# A nanobody against an RHS repeat protein: reading the interface mutation by mutation

The surface this nanobody covers is a stretch of β-strands and neighbouring loops on an RHS repeat protein from Betaproteobacteria, with a mix of hydrophobic, hydroxyl and acidic side chains. Nothing here is measured in a lab: the structures are predicted, and each effect is called from how the model rates the interface.

Target sequence: MTTHAPATLRHFVTYTGVSLPLRLTTPLEASDLQNRITFYRAYYNAQDQLTDVEKVVYGEIESSHHYLYHANGTLQQARIVVVADEETTLMTFAEDGTLLSTETIA

Starting nanobody: EVQLVESGGGLVQPGGSLTLSCAASGFTVRFTYMAWYRQAPGKKRELVAYIDILGKTKYMKSVKGRFTISRDNAKNSVYLQMNSLRAEDTAVYYCAAKNLPDFIRYWGQGTLVTVSS

A model of the two together, with the target as the first chain:
Amino acid sequence: MTTHAPATLRHFVTYTGVSLPLRLTTPLEASDLQNRITFYRAYYNAQDQLTDVEKVVYGEIESSHHYLYHANGTLQQARIVVVADEETTLMTFAEDGTLLSTETIA
Amino acid sequence: EVQLVESGGGLVQPGGSLTLSCAASGFTVRFTYMAWYRQAPGKKRELVAYIDILGKTKYMKSVKGRFTISRDNAKNSVYLQMNSLRAEDTAVYYCAAKNLPDFIRYWGQGTLVTVSS
Repeated sequence: MTTHAPATLRHFVTYTGVSLPLRLTTPLEASDLQNRITFYRAYYNAQDQLTDVEKVVYGEIESSHHYLYHANGTLQQARIVVVADEETTLMTFAEDGTLLSTETIA
Repeated sequence: EVQLVESGGGLVQPGGSLTLSCAASGFTVRFTYMAWYRQAPGKKRELVAYIDILGKTKYMKSVKGRFTISRDNAKNSVYLQMNSLRAEDTAVYYCAAKNLPDFIRYWGQGTLVTVSS
């Protein structure tokens, strides 16, 4: 997350499927977080598009996704960081949803 | 649930060939970043080759032209063809996978390749 404007922040138990952006499910209230080991923290922009997702485990970020969108609202880029692996995966997509490229950066 | 099982390792003379196999279960290899790593005694585990979700391959410099990674979606398997083997290729070889959407890395158990006369 490169810029943190006053965006909508939501929390979820998990996600479903294999798609990007993540299809987050089972919403949580802030009061539900104190006793949970694992949850997802999600940030949305003014267009209600998911821009950042953090997987939180024992209070630490285990992985994160950052998403950029084409003007038509479809996913343009996903940047995925898995902290333990010290690797970043960058994926780019065409306006029609076709995956154009992947790259792993250490 | 996710399993990667390597096979095909063994003892081979310099200049020889081996084919390593990695059978995957719990996910499909078609939409998965698949890689081979190796670790020689006293060294860090190093990336040998990968095949990405789009089928693009890359190789470490010392094996390029000698090793070939491939994917067989029908058998849900990944292979490493190793030709012109040298003593420095001696290592335990590991299959690894990173799956959509969270890209968590999974490892196989390893298979030993020994290149010695």

Numbering runs sequentially along each chain and follows no antibody scheme. Each variant is built on the best design so far, called the parent, and compared with it.

## CDR3 and CDR2 on the target's strands and loops

The predicted affinity class for L100M/F103G is compromised, so the starting design remains the parent. There, binder Leu100 lies against target Leu20 and Met91, while binder Phe103 covers target Ile80, Thr89 and Met91. The variant cannot be docked with confidence. Glycine removes a whole aromatic ring and methionine reshapes another hydrophobic contact, so either could be responsible.

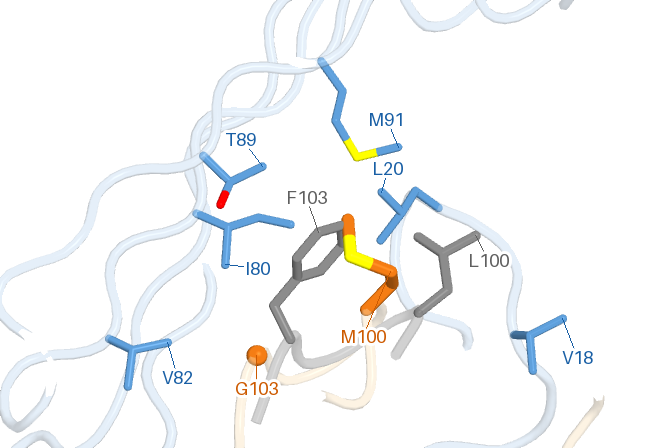
L100M/F103G, with old side chains in gray, new ones in orange, and target residues including Leu20, Ile80, Thr89 and Met91 in blue. Throughout, dashed lines are the polar contacts of just the one model drawn; only those that persist from model to model count as bonds in the text.

Set against the parent, L54F/R105L is predicted to bind worse and is dropped. In the parent, CDR2 Leu54 rests on target Leu99 and Ser101, and CDR3 Arg105 forms a salt bridge with target Glu87. Leucine cannot replace that charge, and phenylalanine may be too bulky at binder position 54. Without a reliable model of the variant, both explanations remain guesses.

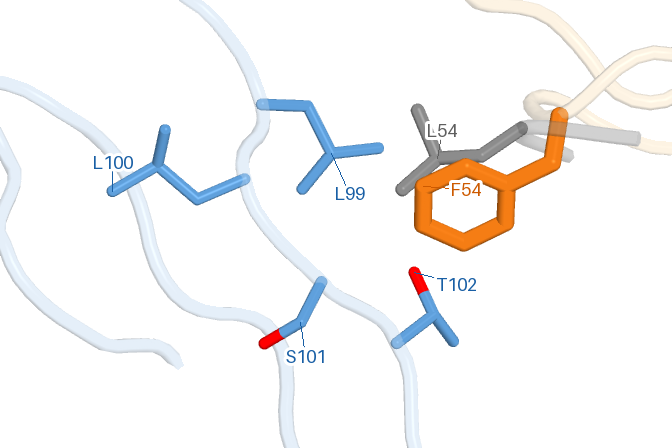
L54F beside target Leu99, Leu100, Ser101 and Thr102.

The binder is next changed by N99P, and what follows is a predicted gain in binding, making this the new parent. Neither asparagine nor proline at this CDR3 position keeps a steady hold on the target. Binder Asp52 and Lys56 even lose their hydrogen bonds to target Thr102, so the contacts do not explain the gain. Proline restricts the backbone and may help set the loop in a useful shape.

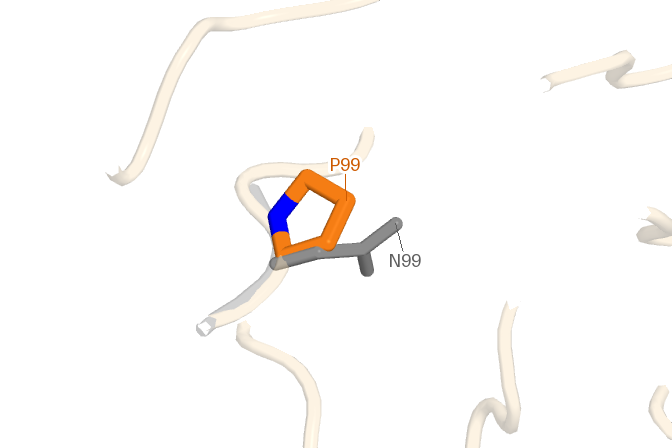
N99P in CDR3, with no target residue near enough to be drawn.

According to the prediction, I53L makes the binder far worse at holding the target, and the parent stands. Ile53 in CDR2 sits against target Leu99, whereas the leucine variant finds no convincing placement. The two side chains are isomers, so hydrophobicity is an unlikely explanation. Isoleucine branches closer to the backbone, which may matter for the fit or for the conformation of CDR2.

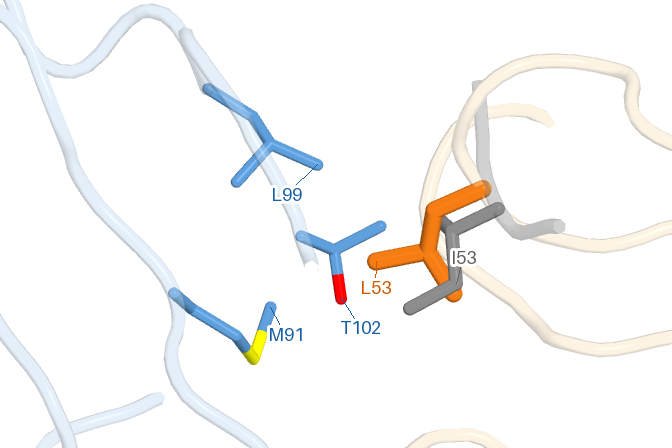
I53L near target Met91, Leu99 and Thr102.

The modeling suggests that I53Y/P101L greatly loosens binding relative to the parent, so neither mutation is kept. Besides replacing the isoleucine that meets target Leu99, it removes binder Pro101, which nestles among target Tyr15, Val18, Leu20 and Leu22. No trustworthy complex emerges. A compact proline ring plausibly suits that hydrophobic loop better than leucine does, but position 53 is already known to be sensitive and could account for the loss by itself.

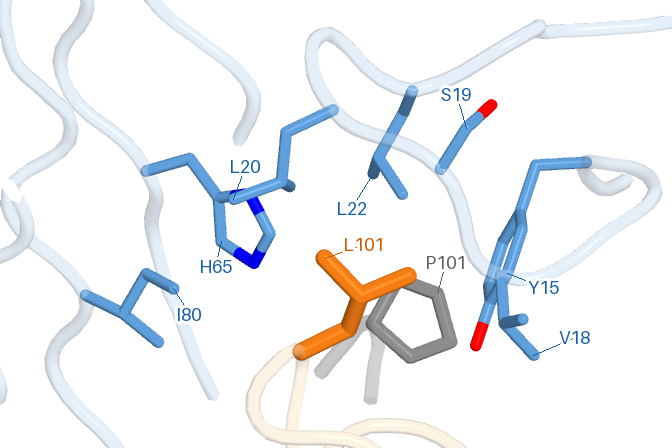
P101L among target Tyr15, Val18, Leu20 and Leu22.

## CDR3 between target Tyr15 and Met91

The F103M variant's predicted affinity sinks far below the parent's, and it is discarded. Binder Phe103 spreads its ring across target Ile80, Thr89 and Met91, and with methionine the binding geometry becomes uncertain. Methionine is hydrophobic too, but its slender, flexible chain may cover these strands less well than a broader group.

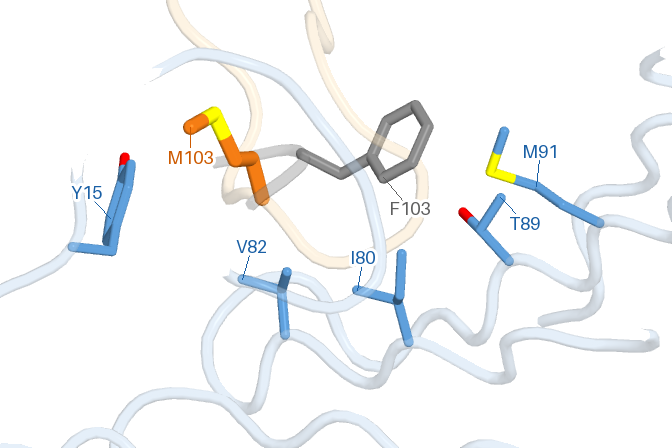
F103M laid onto the earlier design's pose, with target Ile80, Val82, Thr89 and Met91.

For L100M alone, the predicted affinity class is severely compromised, so leucine stays. In this parent, binder Leu100 leans on target Met91, and the model cannot settle on a position for the variant. This mutation therefore does harm without F103G alongside it. A reasonable inference is that the site prefers leucine's branched shape to a longer, floppier chain.

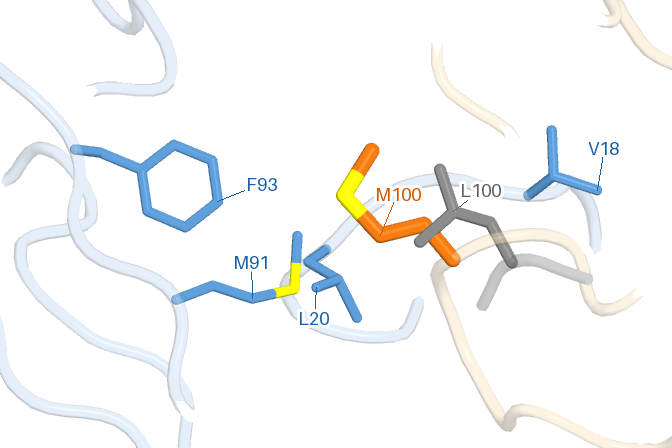
L100M near target Val18, Leu20, Met91 and Phe93.

Compared with the parent, P101T/D102E is judged far worse in computed binding and goes no further. Binder Pro101 normally fits against the target loop from Tyr15 to Leu22, while binder Asp102 hydrogen bonds to target Tyr15. The variant yields no dependable structure. Threonine brings a hydroxyl to a hydrophobic spot and frees the backbone, and glutamate pushes the carboxylate farther out, but their effects cannot be separated here.

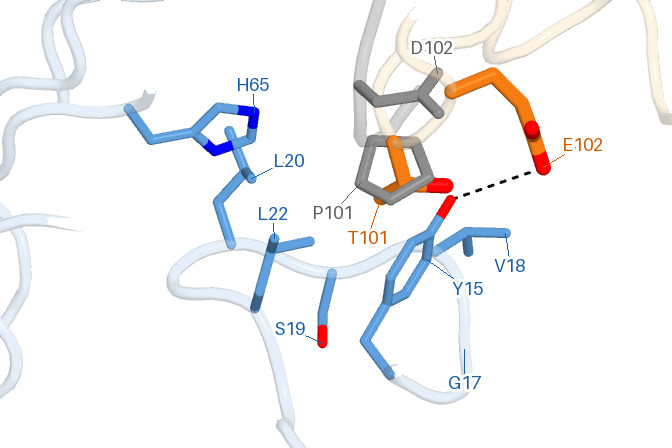
P101T/D102E with target Tyr15, Val18, Leu20, Leu22 and His65.

Changing the binder by F31L/F103L enhances predicted binding, and both mutations pass into the new parent. Binder Leu103 still meets target Ile80 and Thr89, though it gives up phenylalanine's contact with Met91. Position 31 in CDR1 has no consistent target contact before or after this step. An aromatic ring is evidently not required at 103, and branched leucine may fit where methionine does not. Neither mutation is tested alone, so the credit belongs to the pair.

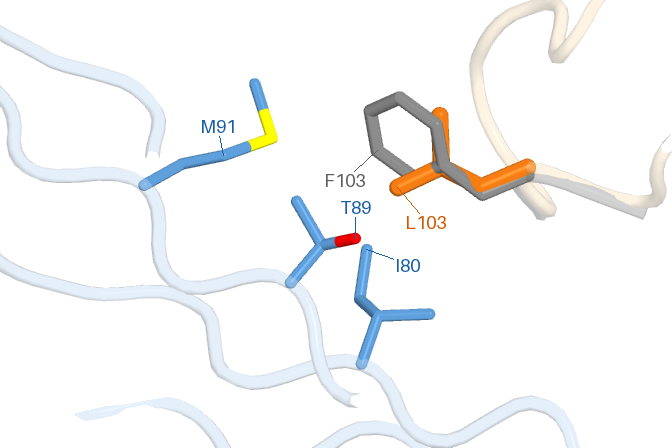
F103L against target Ile80, Thr89 and Met91.

The prediction has L103S making the binder much worse at holding the target, so Leu103 is retained. Where leucine presses on target Ile80 and Thr89, serine only grazes those residues, along with Val82 and Asp85. A small polar side chain probably leaves this patch poorly covered. Taken together, the variants at binder position 103 point to a need for hydrophobic bulk of a suitable shape.

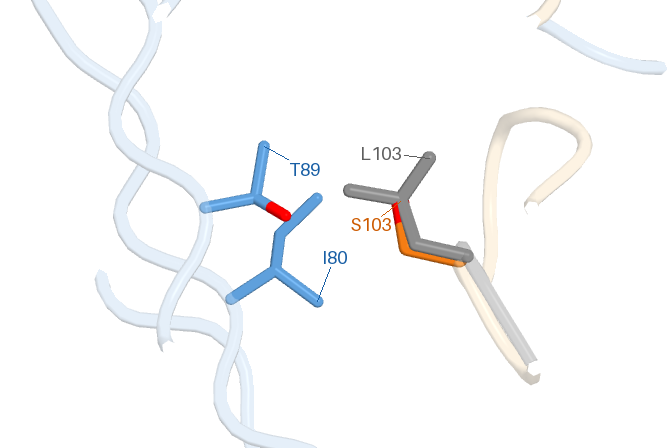
L103S beside target Ile80 and Thr89.

## CDR1 and the flanks of CDR3

The modeled complex suggests that T32S tightens binding, and this variant becomes the parent. Neither residue at this CDR1 position makes lasting contact with the target. The changes appear at target Thr102, where binder Tyr33 gains packing and binder Asp52 trades packing for a hydrogen bond. Removing a methyl group may let the neighbouring loops settle differently, which would make the benefit indirect.

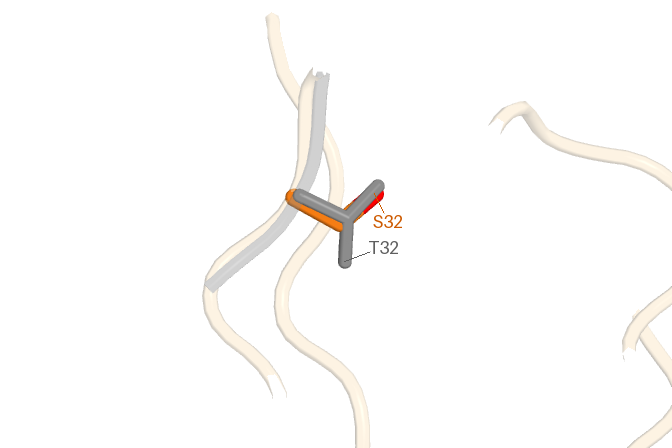
T32S in CDR1, with no target residue close enough to show.

The D102Y variant's affinity is expected to fall far below the parent's, and aspartate stays. Binder Asp102 hydrogen bonds to target Tyr15. Tyrosine replaces that bond with packing against target Tyr15, Leu22, Tyr40, Lys55, Ser63 and His65. Nearby, binder Pro101 leaves target Leu20 and gains a backbone hydrogen bond to target His65, while binder Ile104 picks up target Glu62. The large ring seems to shift CDR3, and the wider footprint apparently fails to repay the lost hydrogen bond and original fit.

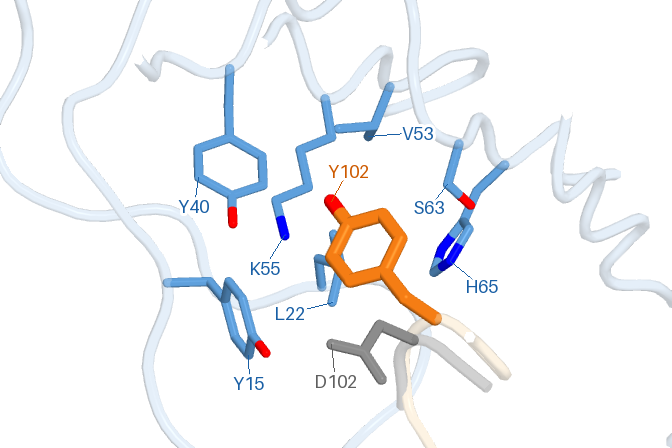
D102Y among target Tyr15, Leu22, Tyr40, Lys55, Ser63 and His65.

The predicted affinity class for I104A is essentially unaltered, and the parent keeps its isoleucine. Binder Ile104 touches target Val82, and alanine gives up that contact. It appears to contribute little, in contrast to the packing next door at binder position 103.

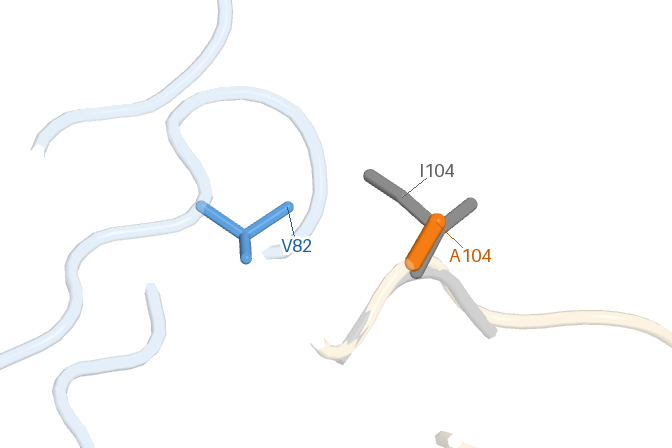
I104A next to target Val82.

## Around target Met91 and Thr102

Weighed against the parent, L100G is predicted to bind far worse and is rejected. Glycine deletes the binder side chain that rests on target Met91, and no well-defined complex remains. It also makes CDR3 more flexible. Since methionine does badly here as well, the simplest reading is that leucine's particular shape matters.

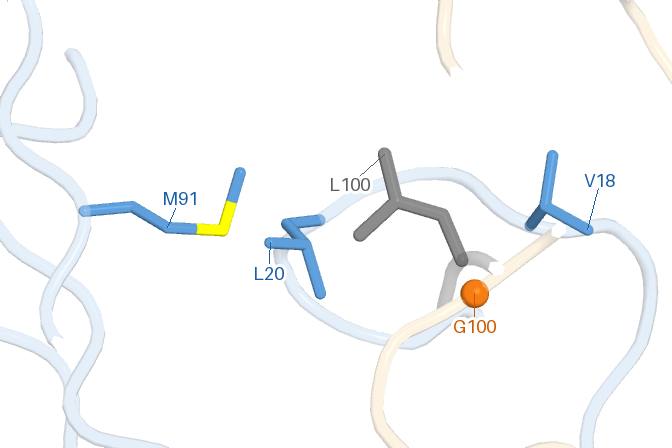
L100G near target Val18, Leu20 and Met91.

When the binder is changed by Y33N/L100G, a large predicted impairment follows, and the parent is unchanged. In the parent, CDR1 Tyr33 lies on target Thr89 and Thr102 and hydrogen bonds to the latter, while binder Leu100 meets target Met91. The variant's placement is too uncertain to read contacts from. L100G is very damaging by itself, so this result says little about asparagine at 33.

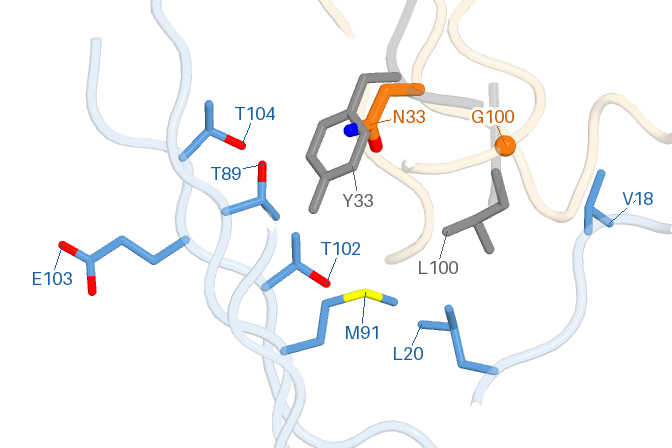
Y33N/L100G with target Leu20, Thr89, Met91, Thr102 and Thr104.

According to the prediction, Y33D makes the binder better at holding the target, and it is carried forward. Aspartate gives up tyrosine's contacts with target Thr89 and Thr102 and only brushes target Thr104. Meanwhile, binder Asp52 exchanges its hydrogen bond to target Thr102 for packing, and binder Leu54 now reaches that threonine too. The smaller residue may let CDR2 sit closer, although the contacts do not fully explain the gain.

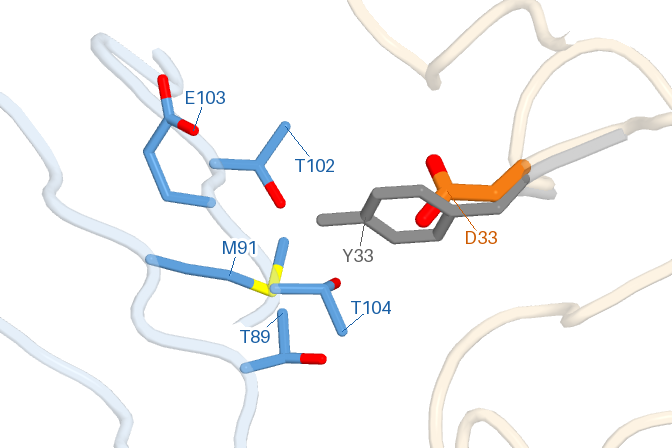
Y33D near target Thr89, Met91, Thr102, Glu103 and Thr104.

## The whole interface

The best design carries F31L/T32S/Y33D/N99P/F103L. It is predicted to bind far better than the start, and its interface is modeled with confidence.

Final nanobody: EVQLVESGGGLVQPGGSLTLSCAASGFTVRLSDMAWYRQAPGKKRELVAYIDILGKTKYMKSVKGRFTISRDNAKNSVYLQMNSLRAEDTAVYYCAAKPLPDLIRYWGQGTLVTVSS

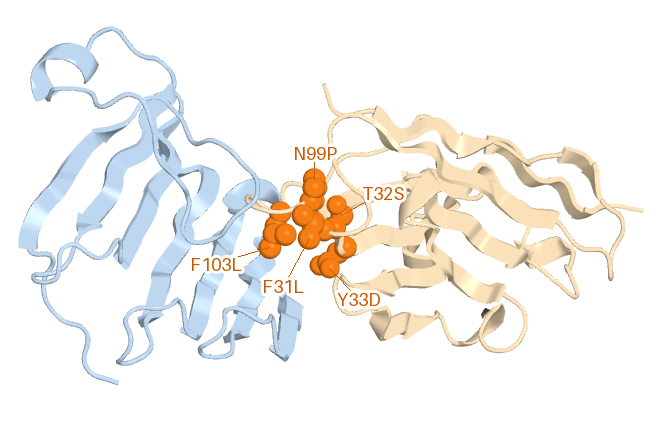
The final complex, with the target in pale blue, the binder in pale orange and the side chains that differ from the start as orange spheres.

The predictions favor a binder whose CDR3 closely matches the target's hydrophobic surface. That means Leu100 on target Leu20 and Met91, and Leu103 on target Ile80 and Thr89, where phenylalanine also serves. Between them, binder Asp102 supplies a short hydrogen bond partner for target Tyr15. Binder Pro101 fits the adjoining target loop and is worth keeping, although it is only ever replaced alongside another mutation.

In CDR2, they favor β-branched Ile53 against target Leu99, with binder Leu54 beside it. Positive charges complement the target's acids in the final model: binder Lys56 pairs with target Glu103, binder Lys98 with target Glu87, and binder Arg105 with target Asp85 and Glu87. None of these salt bridges is tested in isolation.

The room for predicted improvement lies mostly around this core, with proline at binder position 99, serine at 32 and aspartate at 33. Binder Leu31 reaches target Val18 in the final model, though its own contribution is unknown, and binder position 104 tolerates alanine. The substitutions to avoid are leucine at 53, methionine or glycine at 100, tyrosine at 102, and methionine or serine at 103. On this surface, even a conservative hydrophobic swap can carry a large predicted cost.